Q: The target is ribosome-binding factor A from an unclassified Candidatus Omnitrophota bacterium: MQGKRIERVATLVKHELGEALTKRLRDPRIGFVTVTEVKLSDDLKYAQVFYSVLGTDEEKQNTAKGLKKARGFLQHELAIALKLRLTPHLTFVLDSSLDQGMKIDRILKSIHEENTVEKQCLIP

The starting nanobody, numbered sequentially along its chain, is: QVQLQESGGGSVQAGGSLRLSCVASGSDFSIYVMDWYRQAPGKQRELVAGIQPDGRTGYGDFVKGRFTISRDNAKNTVYLQMDSLKPEDTAVYYCAARPYPGSASDYPYWGHGTQVTVSS

A: All structures and binding outcomes here are computed predictions, and none has been measured.

Q: Binder G58 in CDR2 grazes target F32 and L54, and R98 in CDR3 grazes target F32 and T34. Does G58A+R98V look worth pursuing for binding?

A: No, it is predicted to bind far worse, with no reliable pose. Alanine may crowd a spot that suits glycine, or valine may lack arginine's reach.

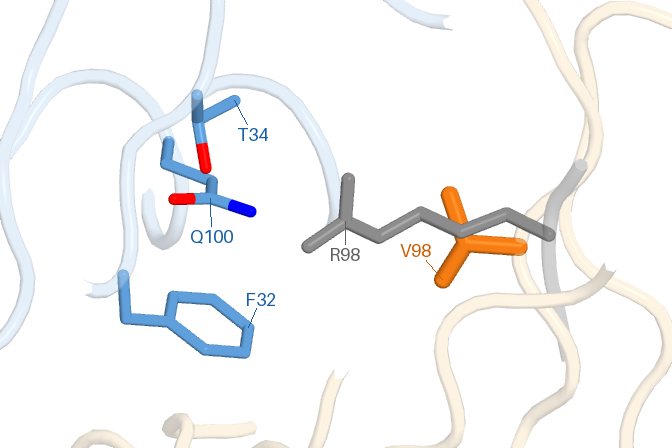
Binder R98V overlaid on the earlier pose near target F32, T34 and Q100, with the old side chain gray, the new one orange and target residues blue. Each close-up shows one of several predicted models, with close polar atoms joined by dashes; the text follows the consensus of the predictions, so the two can differ.

Q: Binder A104 in CDR3 rests against target K103. True or false: G58Y+A104V would boost predicted affinity.

A: False; predicted affinity drops sharply, and the model finds no convincing placement. Both changes add bulk, so crowding is plausible.

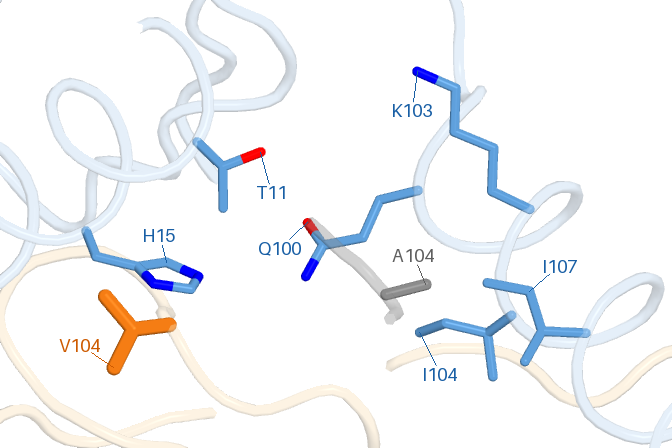
Binder A104V overlaid on the earlier pose near target H15, K103 and I104.

Q: Binder G50 in CDR2 lightly touches target F32 and L54, while S103 in CDR3 skims target K14, V35 and T36. Is G50S+S103L predicted to be the better binder?

A: No, predicted far worse, without a trustworthy pose. Such faint original contacts do little to explain the loss.

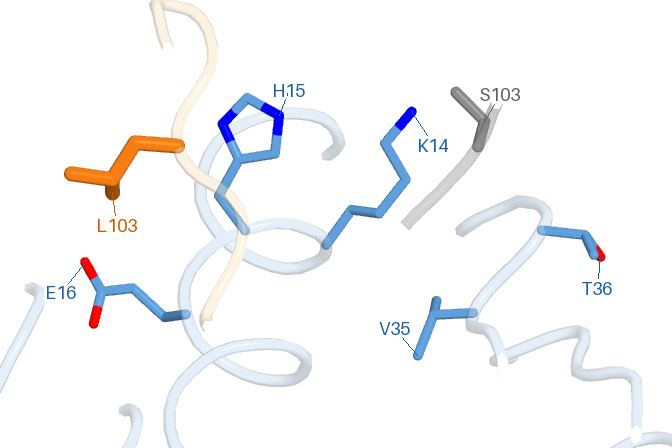
Binder S103L overlaid on the earlier pose near target K14, V35 and T36.

Q: Binder D106 in CDR3 forms a salt bridge with target K14, and both hydrogen-bonds to and leans on target H15. Does G58P+D106G leave predicted binding unchanged?

A: No, it falls steeply, and no dependable pose emerges. Glycine removes the charge, and proline constrains the backbone. Every G58 replacement so far has fared badly, which suggests glycine matters there, though each has a companion change.

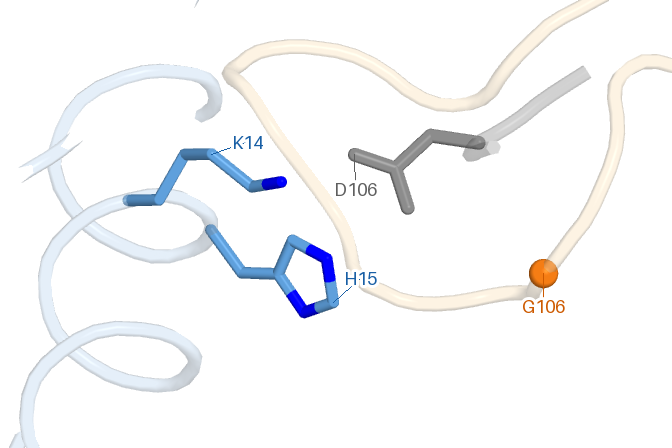
Binder D106G overlaid on the earlier pose near target K14 and H15.

Q: In CDR2, binder Q52 lies against target T22 and F32 and hydrogen-bonds to the target V33 backbone. Binder Y59 brushes target L54 and G55. Is Q52H+Y59I worth pursuing?

A: Yes, it is predicted to bind better and becomes the running best. H52 keeps the packing, though not the hydrogen bond, and I59 stays peripheral. Binder D61 now meets target T56, and binder S103 meets target K14. Histidine's flat ring may suit the surface by F32, but neither change can be credited alone.

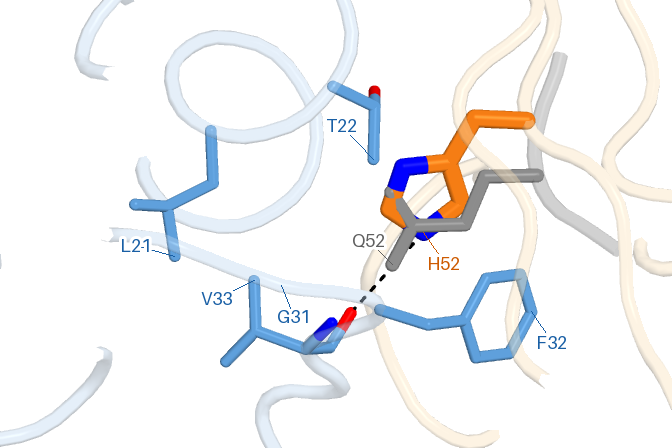
Binder Q52H beside target T22, F32 and V33.

Q: Binder I59 grazes target L54 and G55, and A104 now makes backbone hydrogen bonds with target K14 and V35. True or false: I59Y+A104V would raise predicted affinity.

A: False; it goes down. Y59 makes the same light contacts, while V104 sits against target Q100 and I104 instead. Binder G102 loses its backbone bond to target V35, and binder Y100 and S103 lose their packing on target H15 and K14. The branched valine may displace CDR3.

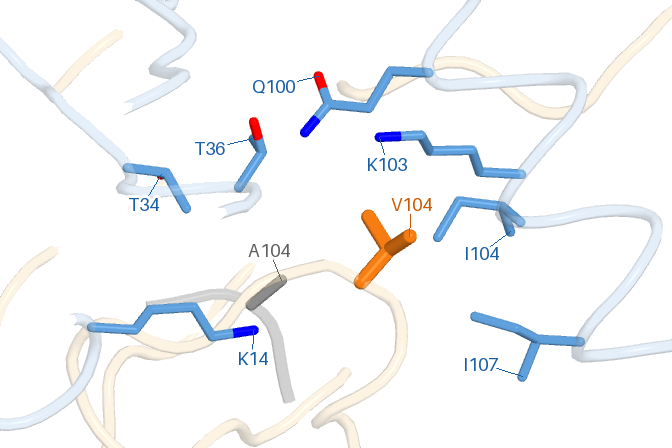
Binder A104V near target K14, Q100 and I104.

Q: Binder V33 in CDR1 presses on target F32, and I59 still skims target L54 and G55. Is V33F+I59L predicted to beat the running best?

A: No, predicted far worse, with no credible pose. Phenylalanine may be too large for the space beside target F32, although leucine could contribute.

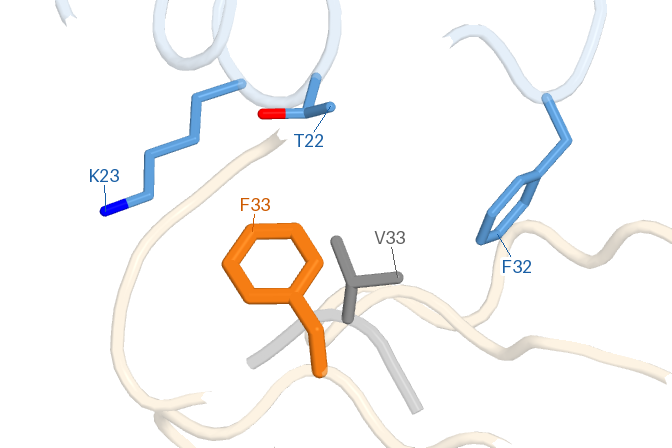
Binder V33F near target T22, K23 and F32.

Q: Binder H52 sits against target T22 and F32, and Y100 in CDR3 against target H15. Does H52Y+Y100Q leave predicted binding unchanged?

A: Yes, about unchanged, so the running best stays. Y52 keeps the packing and hydrogen-bonds to the target V33 backbone. Binder Q100 bonds to target K23, and binder R56 to the target T22 backbone. Position 52 seems to accept another ring, and the new bonds may offset the lost H15 contact.

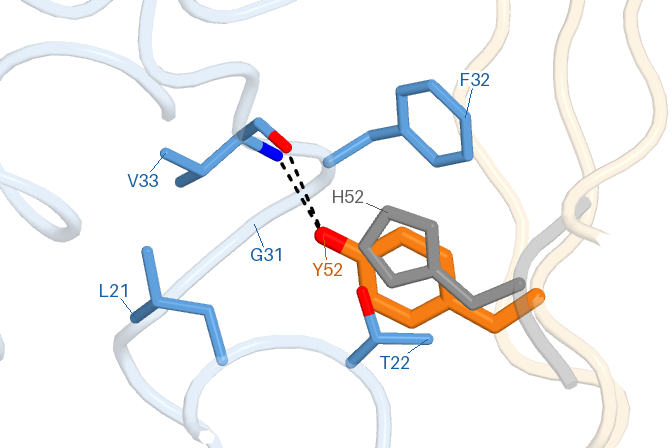
Binder H52Y beside target T22, F32 and V33.

Q: Binder D106 now only brushes target I107 and I111, and I59 remains at the edge by target L54 and G55. Is I59Y+D106P worth pursuing?

A: No, predicted binding is far worse, and the pose is unresolved. Proline may distort CDR3, though both mutants restoring Y59 lose ground, so that change is also suspect.

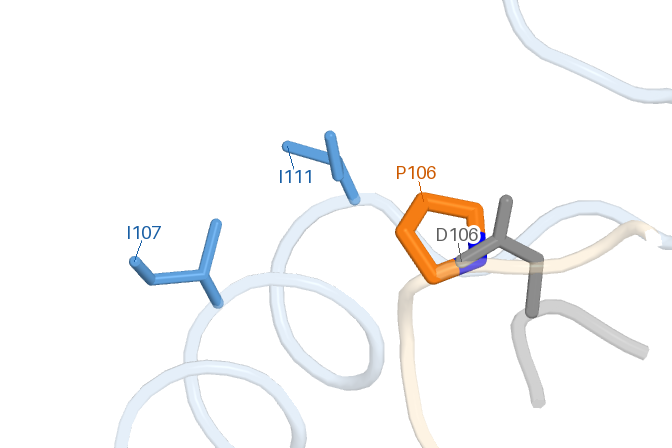
Binder D106P near target I107 and I111.

Q: Binder R98 lies on target F32 and hydrogen-bonds to target T34, while S103 contacts target K14. True or false: R98K+S103R would boost predicted affinity.

A: False; it plunges, with no reliable placement. Lysine may not reproduce arginine's bonding geometry, and R103 would put a positive charge near target K14. Either could be responsible.

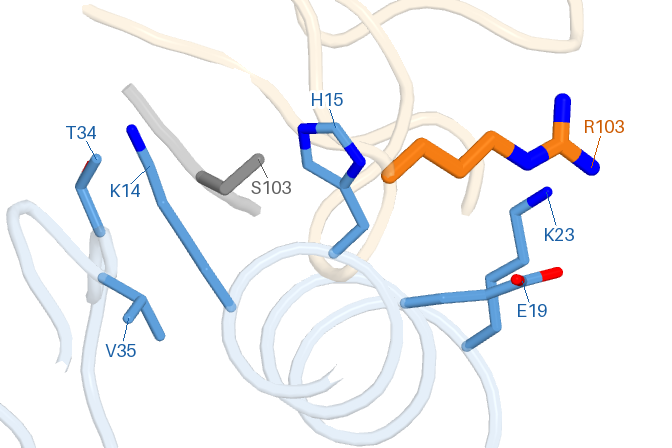
Binder S103R overlaid on the earlier pose near target K14, H15 and V35.

Q: Binder D54 in CDR2 just reaches target T22, and G102 in CDR3 shares a backbone hydrogen bond with target V35. Is D54I+G102Y predicted to be the better binder?

A: Yes, predicted better, and it is the new running best. I54 bonds backbone to backbone with target T22 and nestles against T22, K23, R24 and R26. Y102 only grazes target H15. Binder V33, H52 and P53 gain packing on target T22, V33 and K23 respectively, while binder S103 and W110 lose theirs on target K14 and I104. Isoleucine probably helps by covering the carbon-rich stems of those basic side chains, though its effect is not isolated.

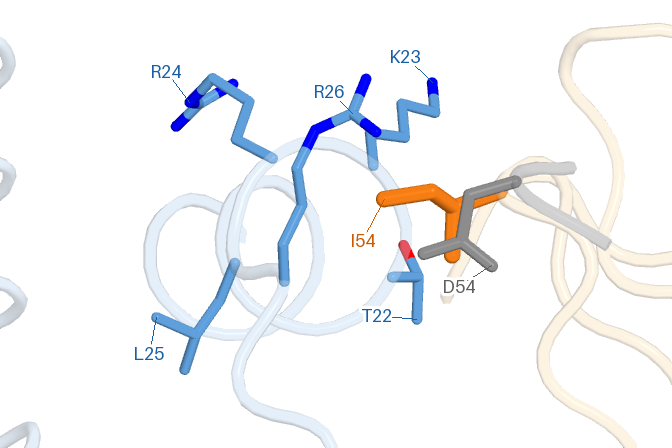
Binder D54I beside target T22, K23, R24 and R26.

Q: Binder D35 in CDR1 skims target F32, and S103 now has no lasting target contact. Does D35E+S103H leave predicted binding unchanged?

A: Yes, essentially, and neither change is kept. E35 still skims F32, and H103 makes no lasting contact. Both positions appear to have room for these replacements in this pose.

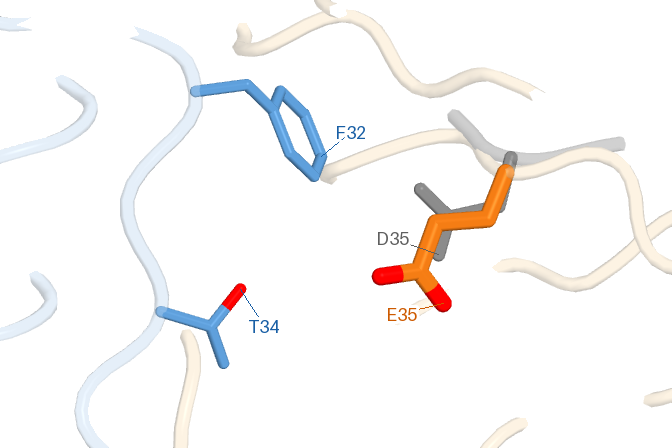
Binder D35E near target F32 and T34.

Q: Binder P53 in CDR2 fits against target T22 and K23, and Y100 lightly touches target K14 and V35. Is P53L+Y100F worth pursuing?

A: No, it is predicted to bind far worse. The pose shifts, and neither new residue holds a target contact. Binder H52 loses its packing on target V33, and binder I54 loses target R24 and its backbone bond to T22. Proline's rigidity may be what positions these neighbors, though Y100F could share the blame.

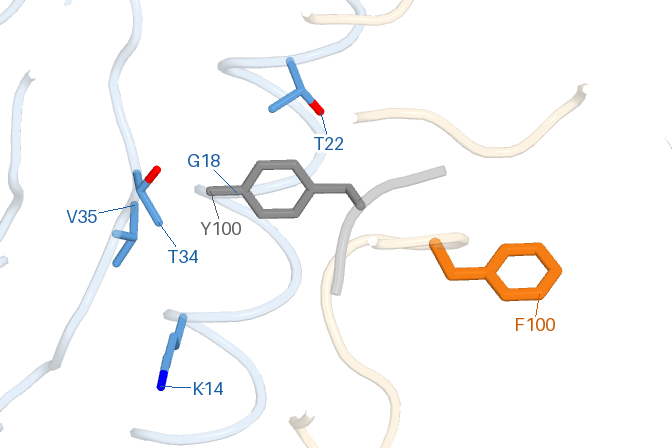
Binder Y100F near target K14, T22 and V35.

Q: Binder R98 hydrogen-bonds to target T34, and D106 again forms a salt bridge with target K14. True or false: R98M+D106Y would raise predicted affinity.

A: False; it stays about level, and the running best stands. In a shifted pose, M98 grazes target I104 and Y106 has no stable contact. Neither polar link seems essential here, so their loss alone may not explain the earlier setbacks at these positions.

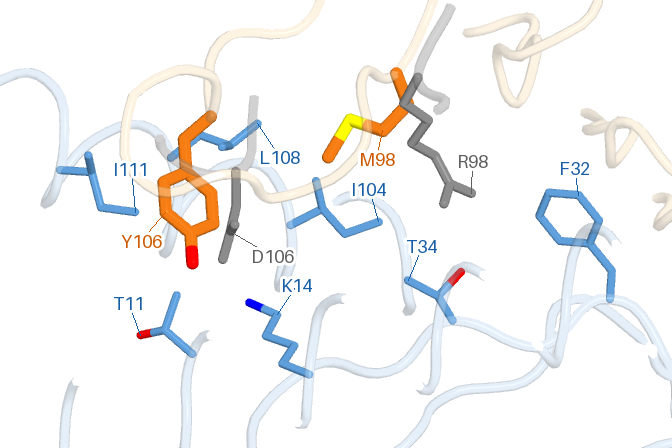
Binder R98M+D106Y near target K14, T34 and I104.

Q: Binder I31 in CDR1 brushes target K23, and P108 in CDR3 has no steady partner on the target. Is I31P+P108F predicted to be the better binder?

A: Yes, predicted better, and it becomes the running best. The pose shifts, P31 makes a backbone hydrogen bond to target K23, and F108 just reaches target I104. Binder Q44 gains packing on target K103, and binder Y102 on target K14. Moving a proline out of one loop and into another may reshape both for a closer fit.

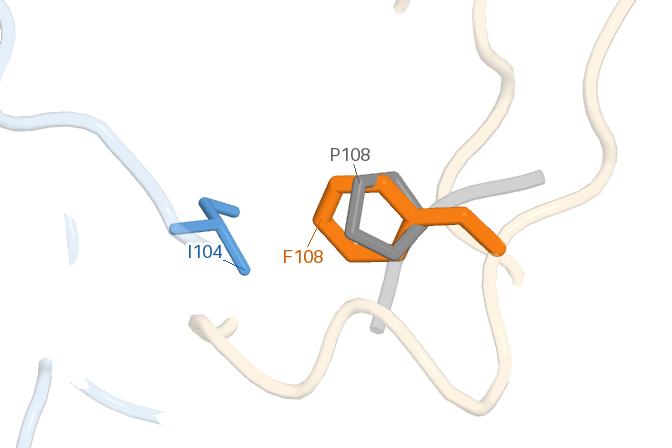
Binder P108F near target I104.

Q: Binder I54 has its backbone bond to target T22 and covers T22, K23, R24 and R26, while F108 grazes target I104. Does I54Q+F108L leave predicted binding unchanged?

A: No, it drops sharply, and the pose moves. Q54 keeps only target T22, touching it and bonding to its backbone, and L108 has no steady contact. Binder Y102 gains a hydrogen bond to target H15, but binder V33 and H52 lose target T22, and binder Q44 loses target K103. This fits a preference for a hydrophobic residue at 54, though F108L may matter too.

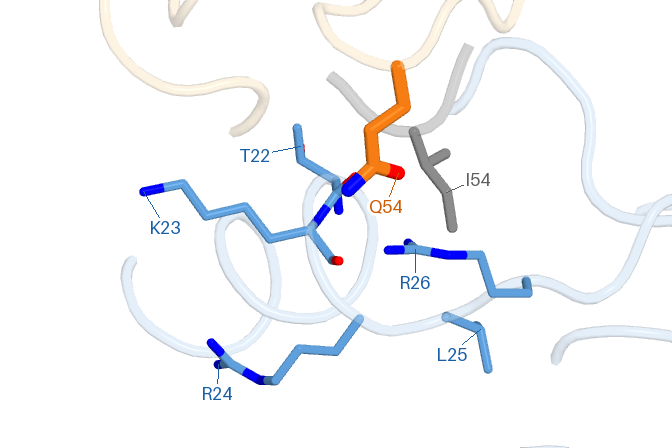
Binder I54Q beside target T22, K23, R24 and R26.

Q: Which design is best overall?

A: The one carrying I31P+Q52H+D54I+Y59I+G102Y+P108F, predicted to bind far better than the start, with a confidently modelled interface: QVQLQESGGGSVQAGGSLRLSCVASGSDFSPYVMDWYRQAPGKQRELVAGIHPIGRTGIGDFVKGRFTISRDNAKNTVYLQMDSLKPEDTAVYYCAARPYPYSASDYFYWGHGTQVTVSS

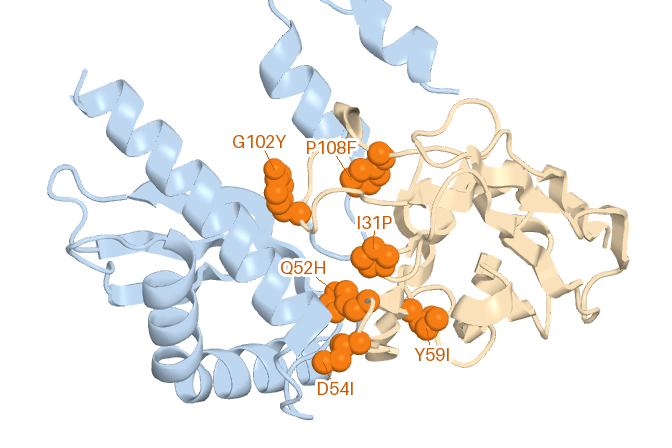
The final complex, with the target pale blue, the binder pale orange and the side chains that differ from the start as orange spheres.

Q: What does this target want from a binder?

A: The predictions favor a close fit over target T22 to R26 and F32. That means a compact valine at binder 33, a ring such as histidine at 52, proline at 53 and hydrophobic isoleucine at 54. Binder R56 bonds to the backbone of target L21, L25 and I30, and P31 to target K23.

Around that center, binder Y102 covers target K14 and H15, P101 meets target G18 and E19, and R98 bonds to target T34. The framework adds Y37 and L47 against target I104 and L54, plus salt bridges from binder E46 to target K103 and binder K64 to target E59. These framework residues and R56 are never varied, so their importance is inferred from contacts.

The predictions favor keeping binder G58, I59 and F108, and avoiding extra bulk at 33 or 104, leucine at 53, a polar residue at 54, and glycine or proline at 106. Because every mutant pairs two changes, each single-position preference remains an inference.